Researcher: The target is a DUF3467 domain-containing protein from Chlorobiaceae, possibly just one domain of it: MQYQENSNPIHLEEKDMQTIYADGIANMLLVDGVVRFDLVNVTSVEKDKEPNVRSNATVALSLPAVIRIQDQLTKMIDKMVEDGILTKNNPAAN

The starting binder is a nanobody, numbered sequentially along its chain: EVQLVESGGGLVQAGGSLRLSCVASGITGNSYSMAWYRQPPGNERDWVATIVFGRIYYADSVKGRFTVSRDNAKNTLYLQMNSLEPEDTATYYCWDKQRKIWGQGTLVTVSS

Backbone model:
């Protein structure tokens, strides 16, 4: 007995997908139409010293991809504000 | 170009309070990490406090007495210093870690 399967199956899973946590980004550069930046975390708090910040990964995006991602993030944030999840005048947020 | 200007230093009696300001000029965006350092007379510059990605960290000697805050709209970093002690006497500097620039410093003198 054959279960349902469309004639052009789409791979809906990525077996090697990784989740990378970041506190923010740093070291942003544009070289030859590619935007590169590091995903960074605060990694250690040593007694009486400035916290360390460490790069976990480097991300490279085409310039059109950066523009598209900016638009996607902006729309997501605008929706959060509209829904009352986030406020625009939150000076303590950063 | 980009400059940091500290203000608010002065002479204060032990137990008193001061609020320091660090205004960034020429900056088009917020730095991901800003810090306060201080240099006591005849000594090296010591870390006081840092705000980095919205998290705030303090040196043990100032914890509970000093408070960092930031007004991103004004590009201003603040240091509220309460319960001041003579050991807090120093030139206080703000540090922008993203841009690798120091301010000129503001002198705080705490008399006993």

Modeller: All structures and binding effects here are computed rather than measured, so they may be mistaken.

Researcher: The first candidate is Tyr32→Phe in CDR1, where the tyrosine rests against target Ala26. What happens?

Modeller: Predicted binding is essentially unchanged. Phenylalanine keeps that contact and adds target Val53, so the hydroxyl seems dispensable. The starting design remains the parent.

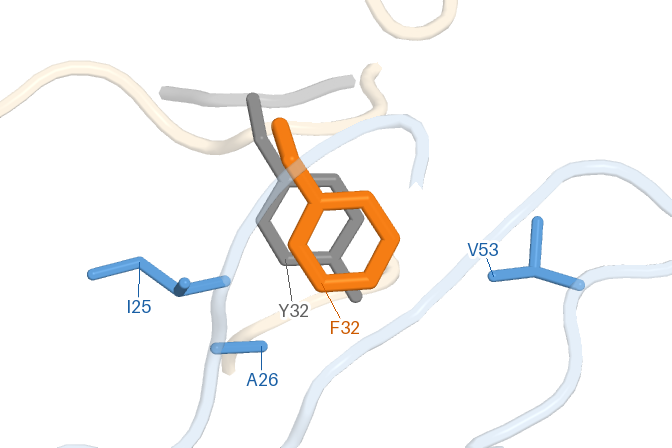
Tyr32→Phe beside target Ile25, Ala26 and Val53, with the old side chain gray, the new one orange and the target's residues blue. In every panel, a dashed line is a polar contact in that particular model; some don't hold up in repeat predictions, and the text doesn't count them.

Researcher: What about Ile56→Lys in CDR2? The isoleucine has no lasting contact with the target.

Modeller: It ranks level with the parent and is set aside. Lysine finds no partner either, which probably explains why the added charge matters so little.

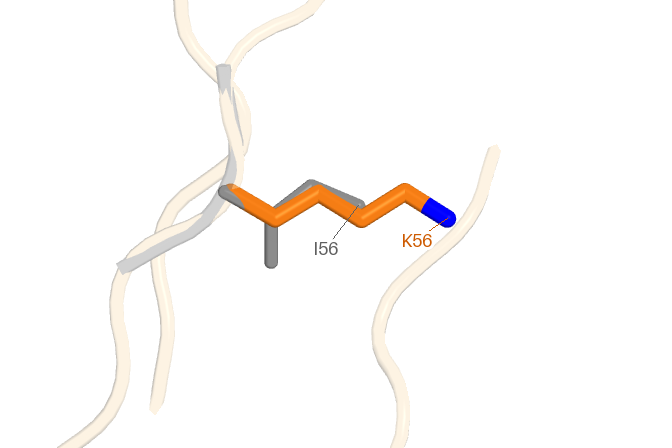
Ile56→Lys, with no target residue near enough to draw.

Researcher: Next, Ala59→Asn in CDR2 comes with Trp95→Lys in CDR3. The alanine grazes target Asp48, and the tryptophan grazes target Glu50.

Modeller: The ranking hardly moves, and the parent stays. Asn59 lies against Asp48, while Lys95 makes no stable contact. Target Glu50 trades its packing with binder Thr50 for packing with Tyr37 and a salt bridge to Lys97, perhaps an even exchange.

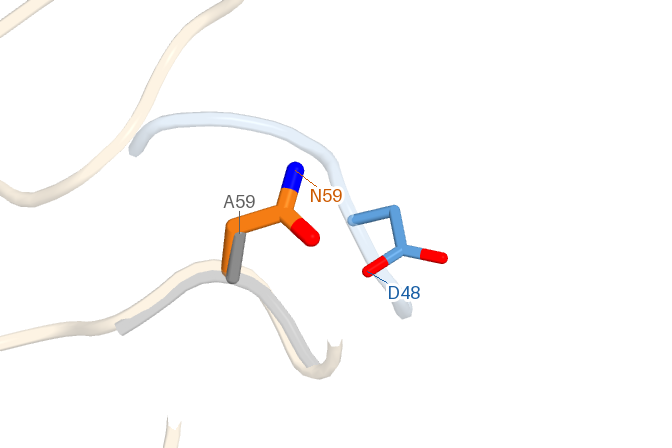
Ala59→Asn next to target Asp48.

Researcher: How do Phe53→Lys and Arg55→Tyr fare together in CDR2? The phenylalanine lies across target Asp23, Gly24 and Val40. The arginine forms a salt bridge with target Asp23 and a hydrogen bond with Tyr21.

Modeller: Predicted binding is far weaker, and no reliable bound arrangement emerges. The pair removes both a packed ring and a charge pairing, and either loss could be responsible.

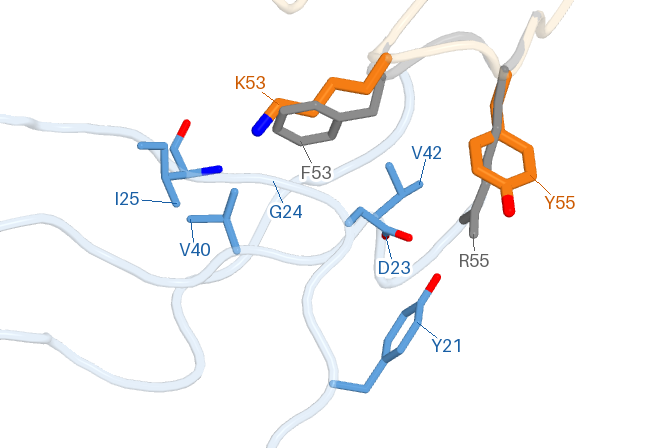
Phe53→Lys and Arg55→Tyr laid onto the parent's pose, near target Tyr21, Asp23, Gly24, Ile25, Val40 and Val42.

Researcher: And Ala59→His alone, replacing the alanine that brushes target Asp48?

Modeller: It ranks about the same and is not kept. Histidine sits more fully against Asp48, as asparagine does, but extra contact with this polar loop residue seems worth little.

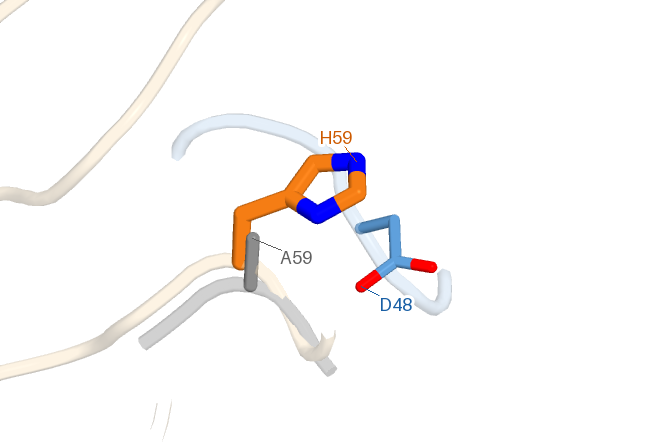
Ala59→His beside target Asp48.

Researcher: Now Thr50→Met is paired with Phe53→Lys. This CDR2 threonine sits against target Glu50 and Pro51, and the ring covers target Asp23, Gly24 and Val40.

Modeller: The candidate ranks far lower, with no trustworthy placement on the target. Lys53 is a suspect because it recurs, though methionine's extra length could also interfere.

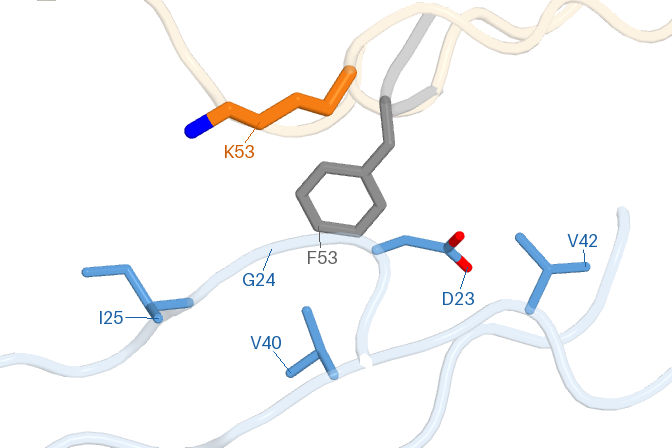
Phe53→Lys near target Asp23, Gly24, Ile25, Val40 and Val42.

Researcher: What if Phe53→Lys comes with Val52→Ile? The valine, next to that same ring in CDR2, touches target Val42.

Modeller: This is predicted to diminish binding greatly, again leaving the docking uncertain. Lys53 is never tried alone, but it is common to all three large drops. A flat ring can lie close over target Gly24, which has no side chain, and cover Val40. A flexible, charged lysine probably cannot, even with Asp23 nearby.

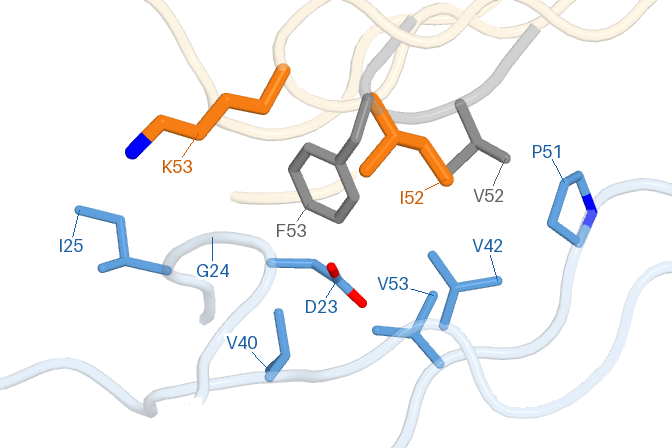
Phe53→Lys and Val52→Ile near target Asp23, Gly24, Ile25, Val40, Val42, Pro51 and Val53.

Researcher: Consider Tyr32→Trp with Trp95→Ser. The tyrosine leans on target Ala26, and the tryptophan only skims target Glu50.

Modeller: Predicted binding holds steady, so the parent is unchanged. Trp32 just brushes target Ile25, Ala26 and Val53, and Ser95 has no consistent partner. Neither the larger ring at 32 nor the lost one at 95 appears to matter much, though their effects could offset each other.

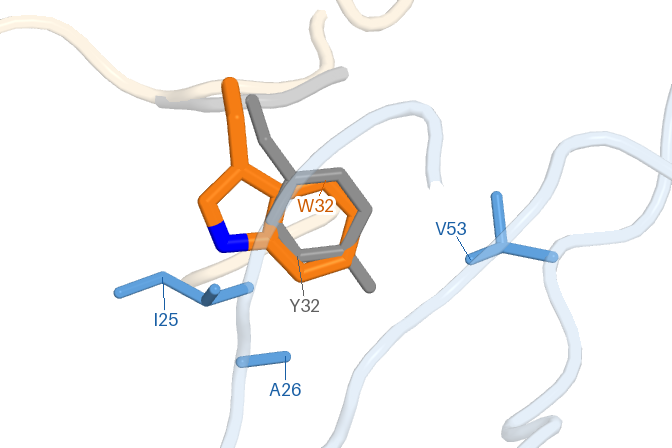
Tyr32→Trp beside target Ile25, Ala26 and Val53.

Researcher: Tyr57→Leu changes a CDR2 ring that contacts target Val45 and Pro51. How does it rank?

Modeller: Alongside the parent, without replacing it. Leucine keeps Pro51 but loses Val45, suggesting that a smaller hydrophobic side chain is enough here.

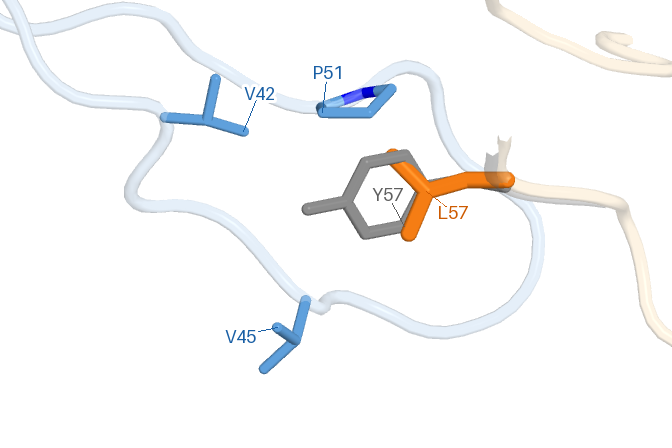
Tyr57→Leu near target Val42, Val45 and Pro51.

Researcher: What does Thr50→Asp do, where the threonine meets target Glu50 and Pro51?

Modeller: Predicted binding is weaker. Aspartate still touches Pro51, but places a negative charge close to Glu50. That repulsion is the likely cost, even though binder Lys97 gains a salt bridge to the same glutamate.

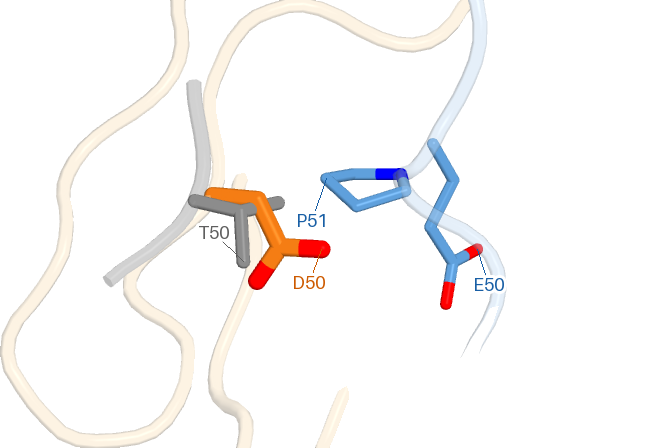
Thr50→Asp beside target Glu50 and Pro51.

Researcher: Then there is Ile51→His, at a CDR2 position with no regular target contact.

Modeller: It makes no appreciable difference to the ranking and is left behind. Histidine also fails to engage the target, consistent with this position contributing little directly.

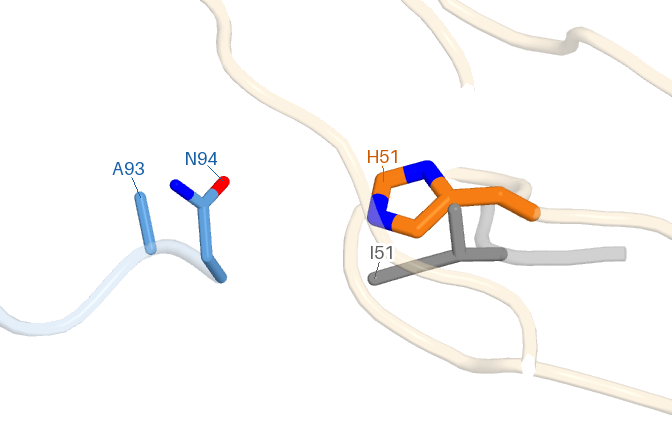
Ile51→His with target Ala93 and Asn94.

Researcher: In CDR3, Gln98→Glu replaces a glutamine that has no persistent hold on the target. What follows?

Modeller: This candidate ranks higher and becomes the parent. Glu98 settles against target Ala26 and forms a hydrogen bond with the backbone of Asn27. A carboxylate accepts hydrogen bonds more strongly than glutamine's amide, which may explain why a side chain of the same length now catches this loop. Binder Arg55 loses its bond to target Tyr21, so that bond seems inessential.

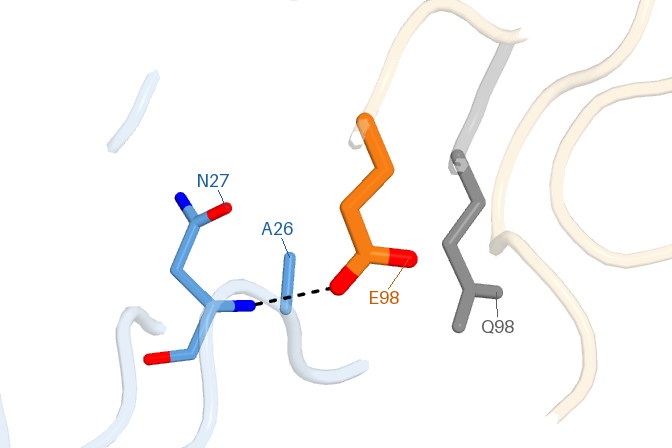
Gln98→Glu beside target Ala26 and Asn27.

Researcher: On that parent, Gly29→Tyr in CDR1 is combined with Lys97→Arg in CDR3. The glycine makes no sustained contact, and the lysine rests on target Val53.

Modeller: The pair is predicted to boost binding, and both edits join Glu98 in the new parent. Tyr29 lies against target Met28 and hydrogen-bonds to its backbone. Arg97 keeps Val53, forms a salt bridge with target Glu50 and bonds to the backbone of Pro51, plausibly because its broad guanidinium group can serve several acceptors. Binder Thr50 also gains a hydrogen bond to Glu50. Either edit, or both, could account for the gain.

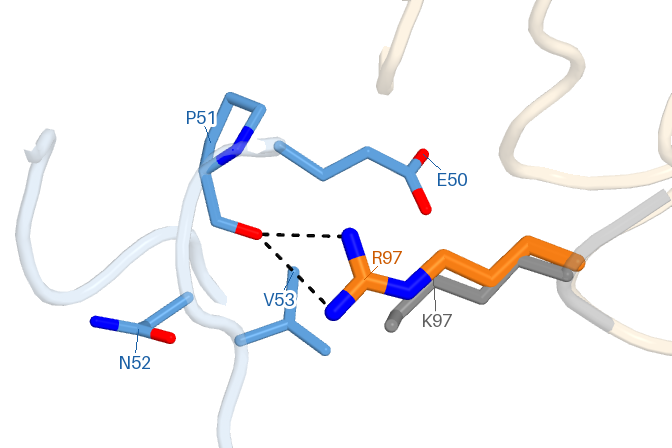
Lys97→Arg among target Glu50, Pro51, Asn52 and Val53.

Researcher: How about Ala59→His with Glu98→Tyr? The alanine still grazes target Asp48, while the glutamate holds target Ala26 and the Asn27 backbone.

Modeller: It ranks far lower than the parent. His59 hydrogen-bonds to Asp48, but Tyr98 merely brushes Asn27, and binder Tyr29 loses its grip on target Met28. Since His59 is neutral on the starting design, the bulky ring at 98 is the likelier cause.

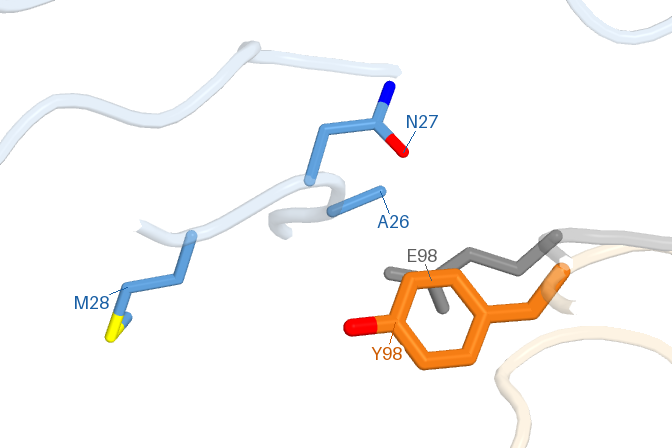
Glu98→Tyr near target Ala26, Asn27 and Met28.

Researcher: Phe53→Trp enlarges the ring over target Asp23, Gly24 and Val40. What is the result?

Modeller: Weaker predicted binding. Tryptophan retains those neighbours and adds target Ile25, so the contacts don't explain the drop. The larger ring may simply fit less well.

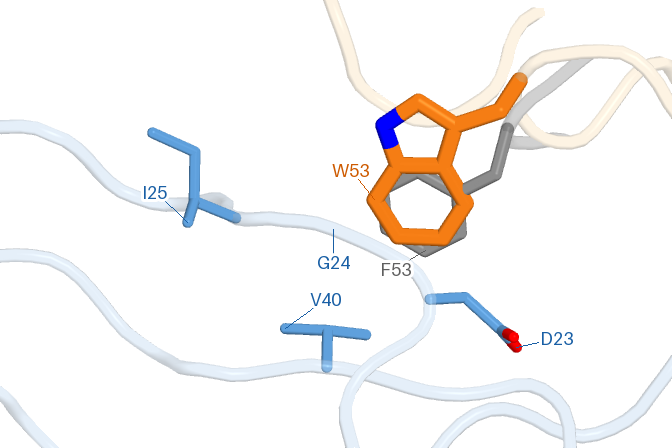
Phe53→Trp over target Asp23, Gly24, Ile25 and Val40.

Researcher: And Thr50→Ala with Phe53→Leu? The threonine now hydrogen-bonds to target Glu50 and touches Pro51, while the phenylalanine covers its usual patch around target Gly24.

Modeller: Together they are predicted to diminish binding. Ala50 gives up the hydrogen bond and the Pro51 contact. Leu53 stays on the patch and reaches target Asn41, but lacks a flat aromatic face. Either change could explain the decline.

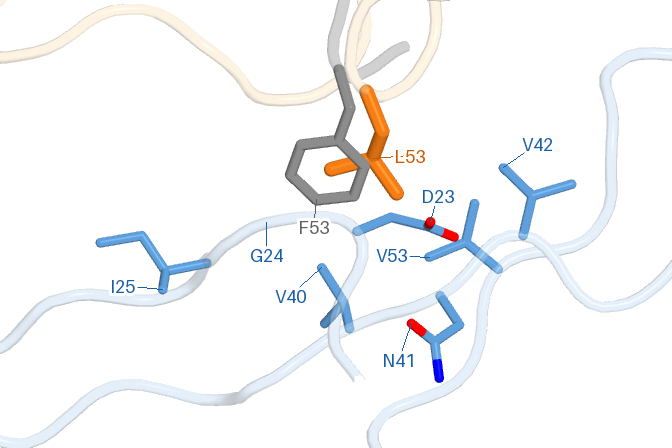
Phe53→Leu near target Asp23, Gly24, Ile25, Val40, Asn41, Val42 and Val53.

Researcher: What does Ala59→His do by itself on this parent, where alanine lightly touches target Asp48?

Modeller: Predicted binding stays about where it is, and the edit is not adopted. Histidine again leans on Asp48. Its neutrality here points more firmly to Tyr98 as the cause of that pair's large drop.

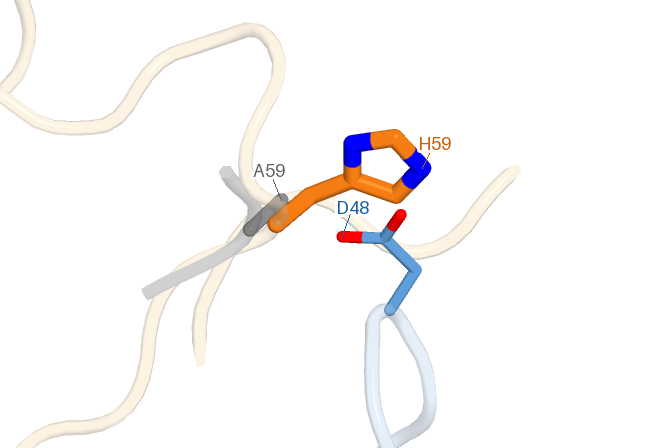
Ala59→His next to target Asp48.

Researcher: Glu98→Leu replaces the glutamate that meets target Ala26 and bonds to the Asn27 backbone. How does it compare?

Modeller: It ranks lower. Leucine only skims both residues, and its side chain cannot form hydrogen bonds. Binder Tyr29 also loses its bond to target Met28, as it does with Tyr98, suggesting that Glu98 helps seat both binder loops.

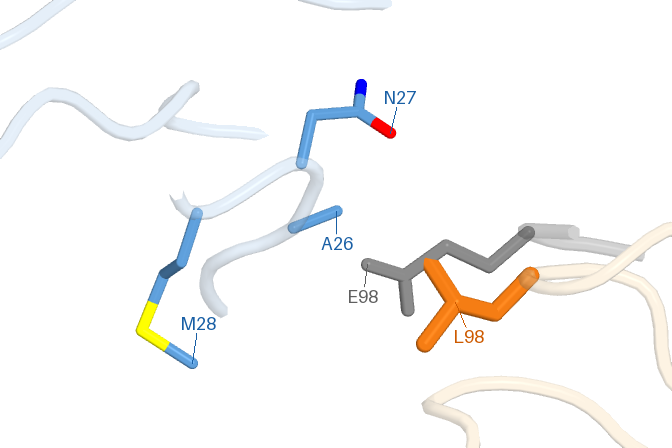
Glu98→Leu near target Ala26, Asn27 and Met28.

Researcher: Which design comes out best overall?

Modeller: The one carrying Gly29→Tyr, Lys97→Arg and Gln98→Glu. It ranks far higher than the start, with moderate confidence in its predicted interface. Its sequence is: EVQLVESGGGLVQAGGSLRLSCVASGITYNSYSMAWYRQPPGNERDWVATIVFGRIYYADSVKGRFTVSRDNAKNTLYLQMNSLEPEDTATYYCWDRERKIWGQGTLVTVSS

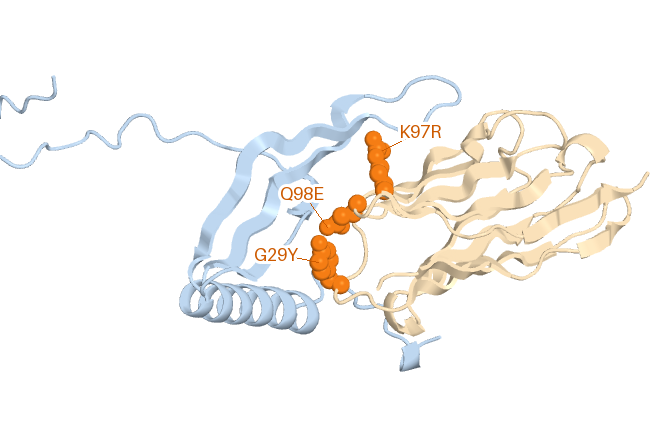
The whole final complex, with the target pale blue, the binder pale orange and the side chains that differ from the start as orange spheres.

Researcher: So what does this target want from a binder?

Modeller: The predictions favor phenylalanine at binder position 53, over target Asp23, Gly24 and Val40, flanked by Val52 against target Val42 and Arg55 paired with target Asp23. At 98 they favor glutamate, bonded to the target's Asn27 backbone. Tyr29 on target Met28 and Arg97 at target Glu50 are favored as a pair.

Around the target's Glu50, they favor hydrogen-bond donors such as binder Thr50 and Tyr37. Framework residues Trp47 and Asp60 also hold that loop in the model, the latter through a salt bridge to target Lys47, though neither is varied. Position 32 tolerates other aromatic rings, 57 accepts leucine, and the edits at 51, 56, 59 and 95 appear to matter little.

The predictions argue against a negative charge at binder position 50, leucine or tyrosine at 98, and tryptophan or, judging from paired edits, especially lysine at 53.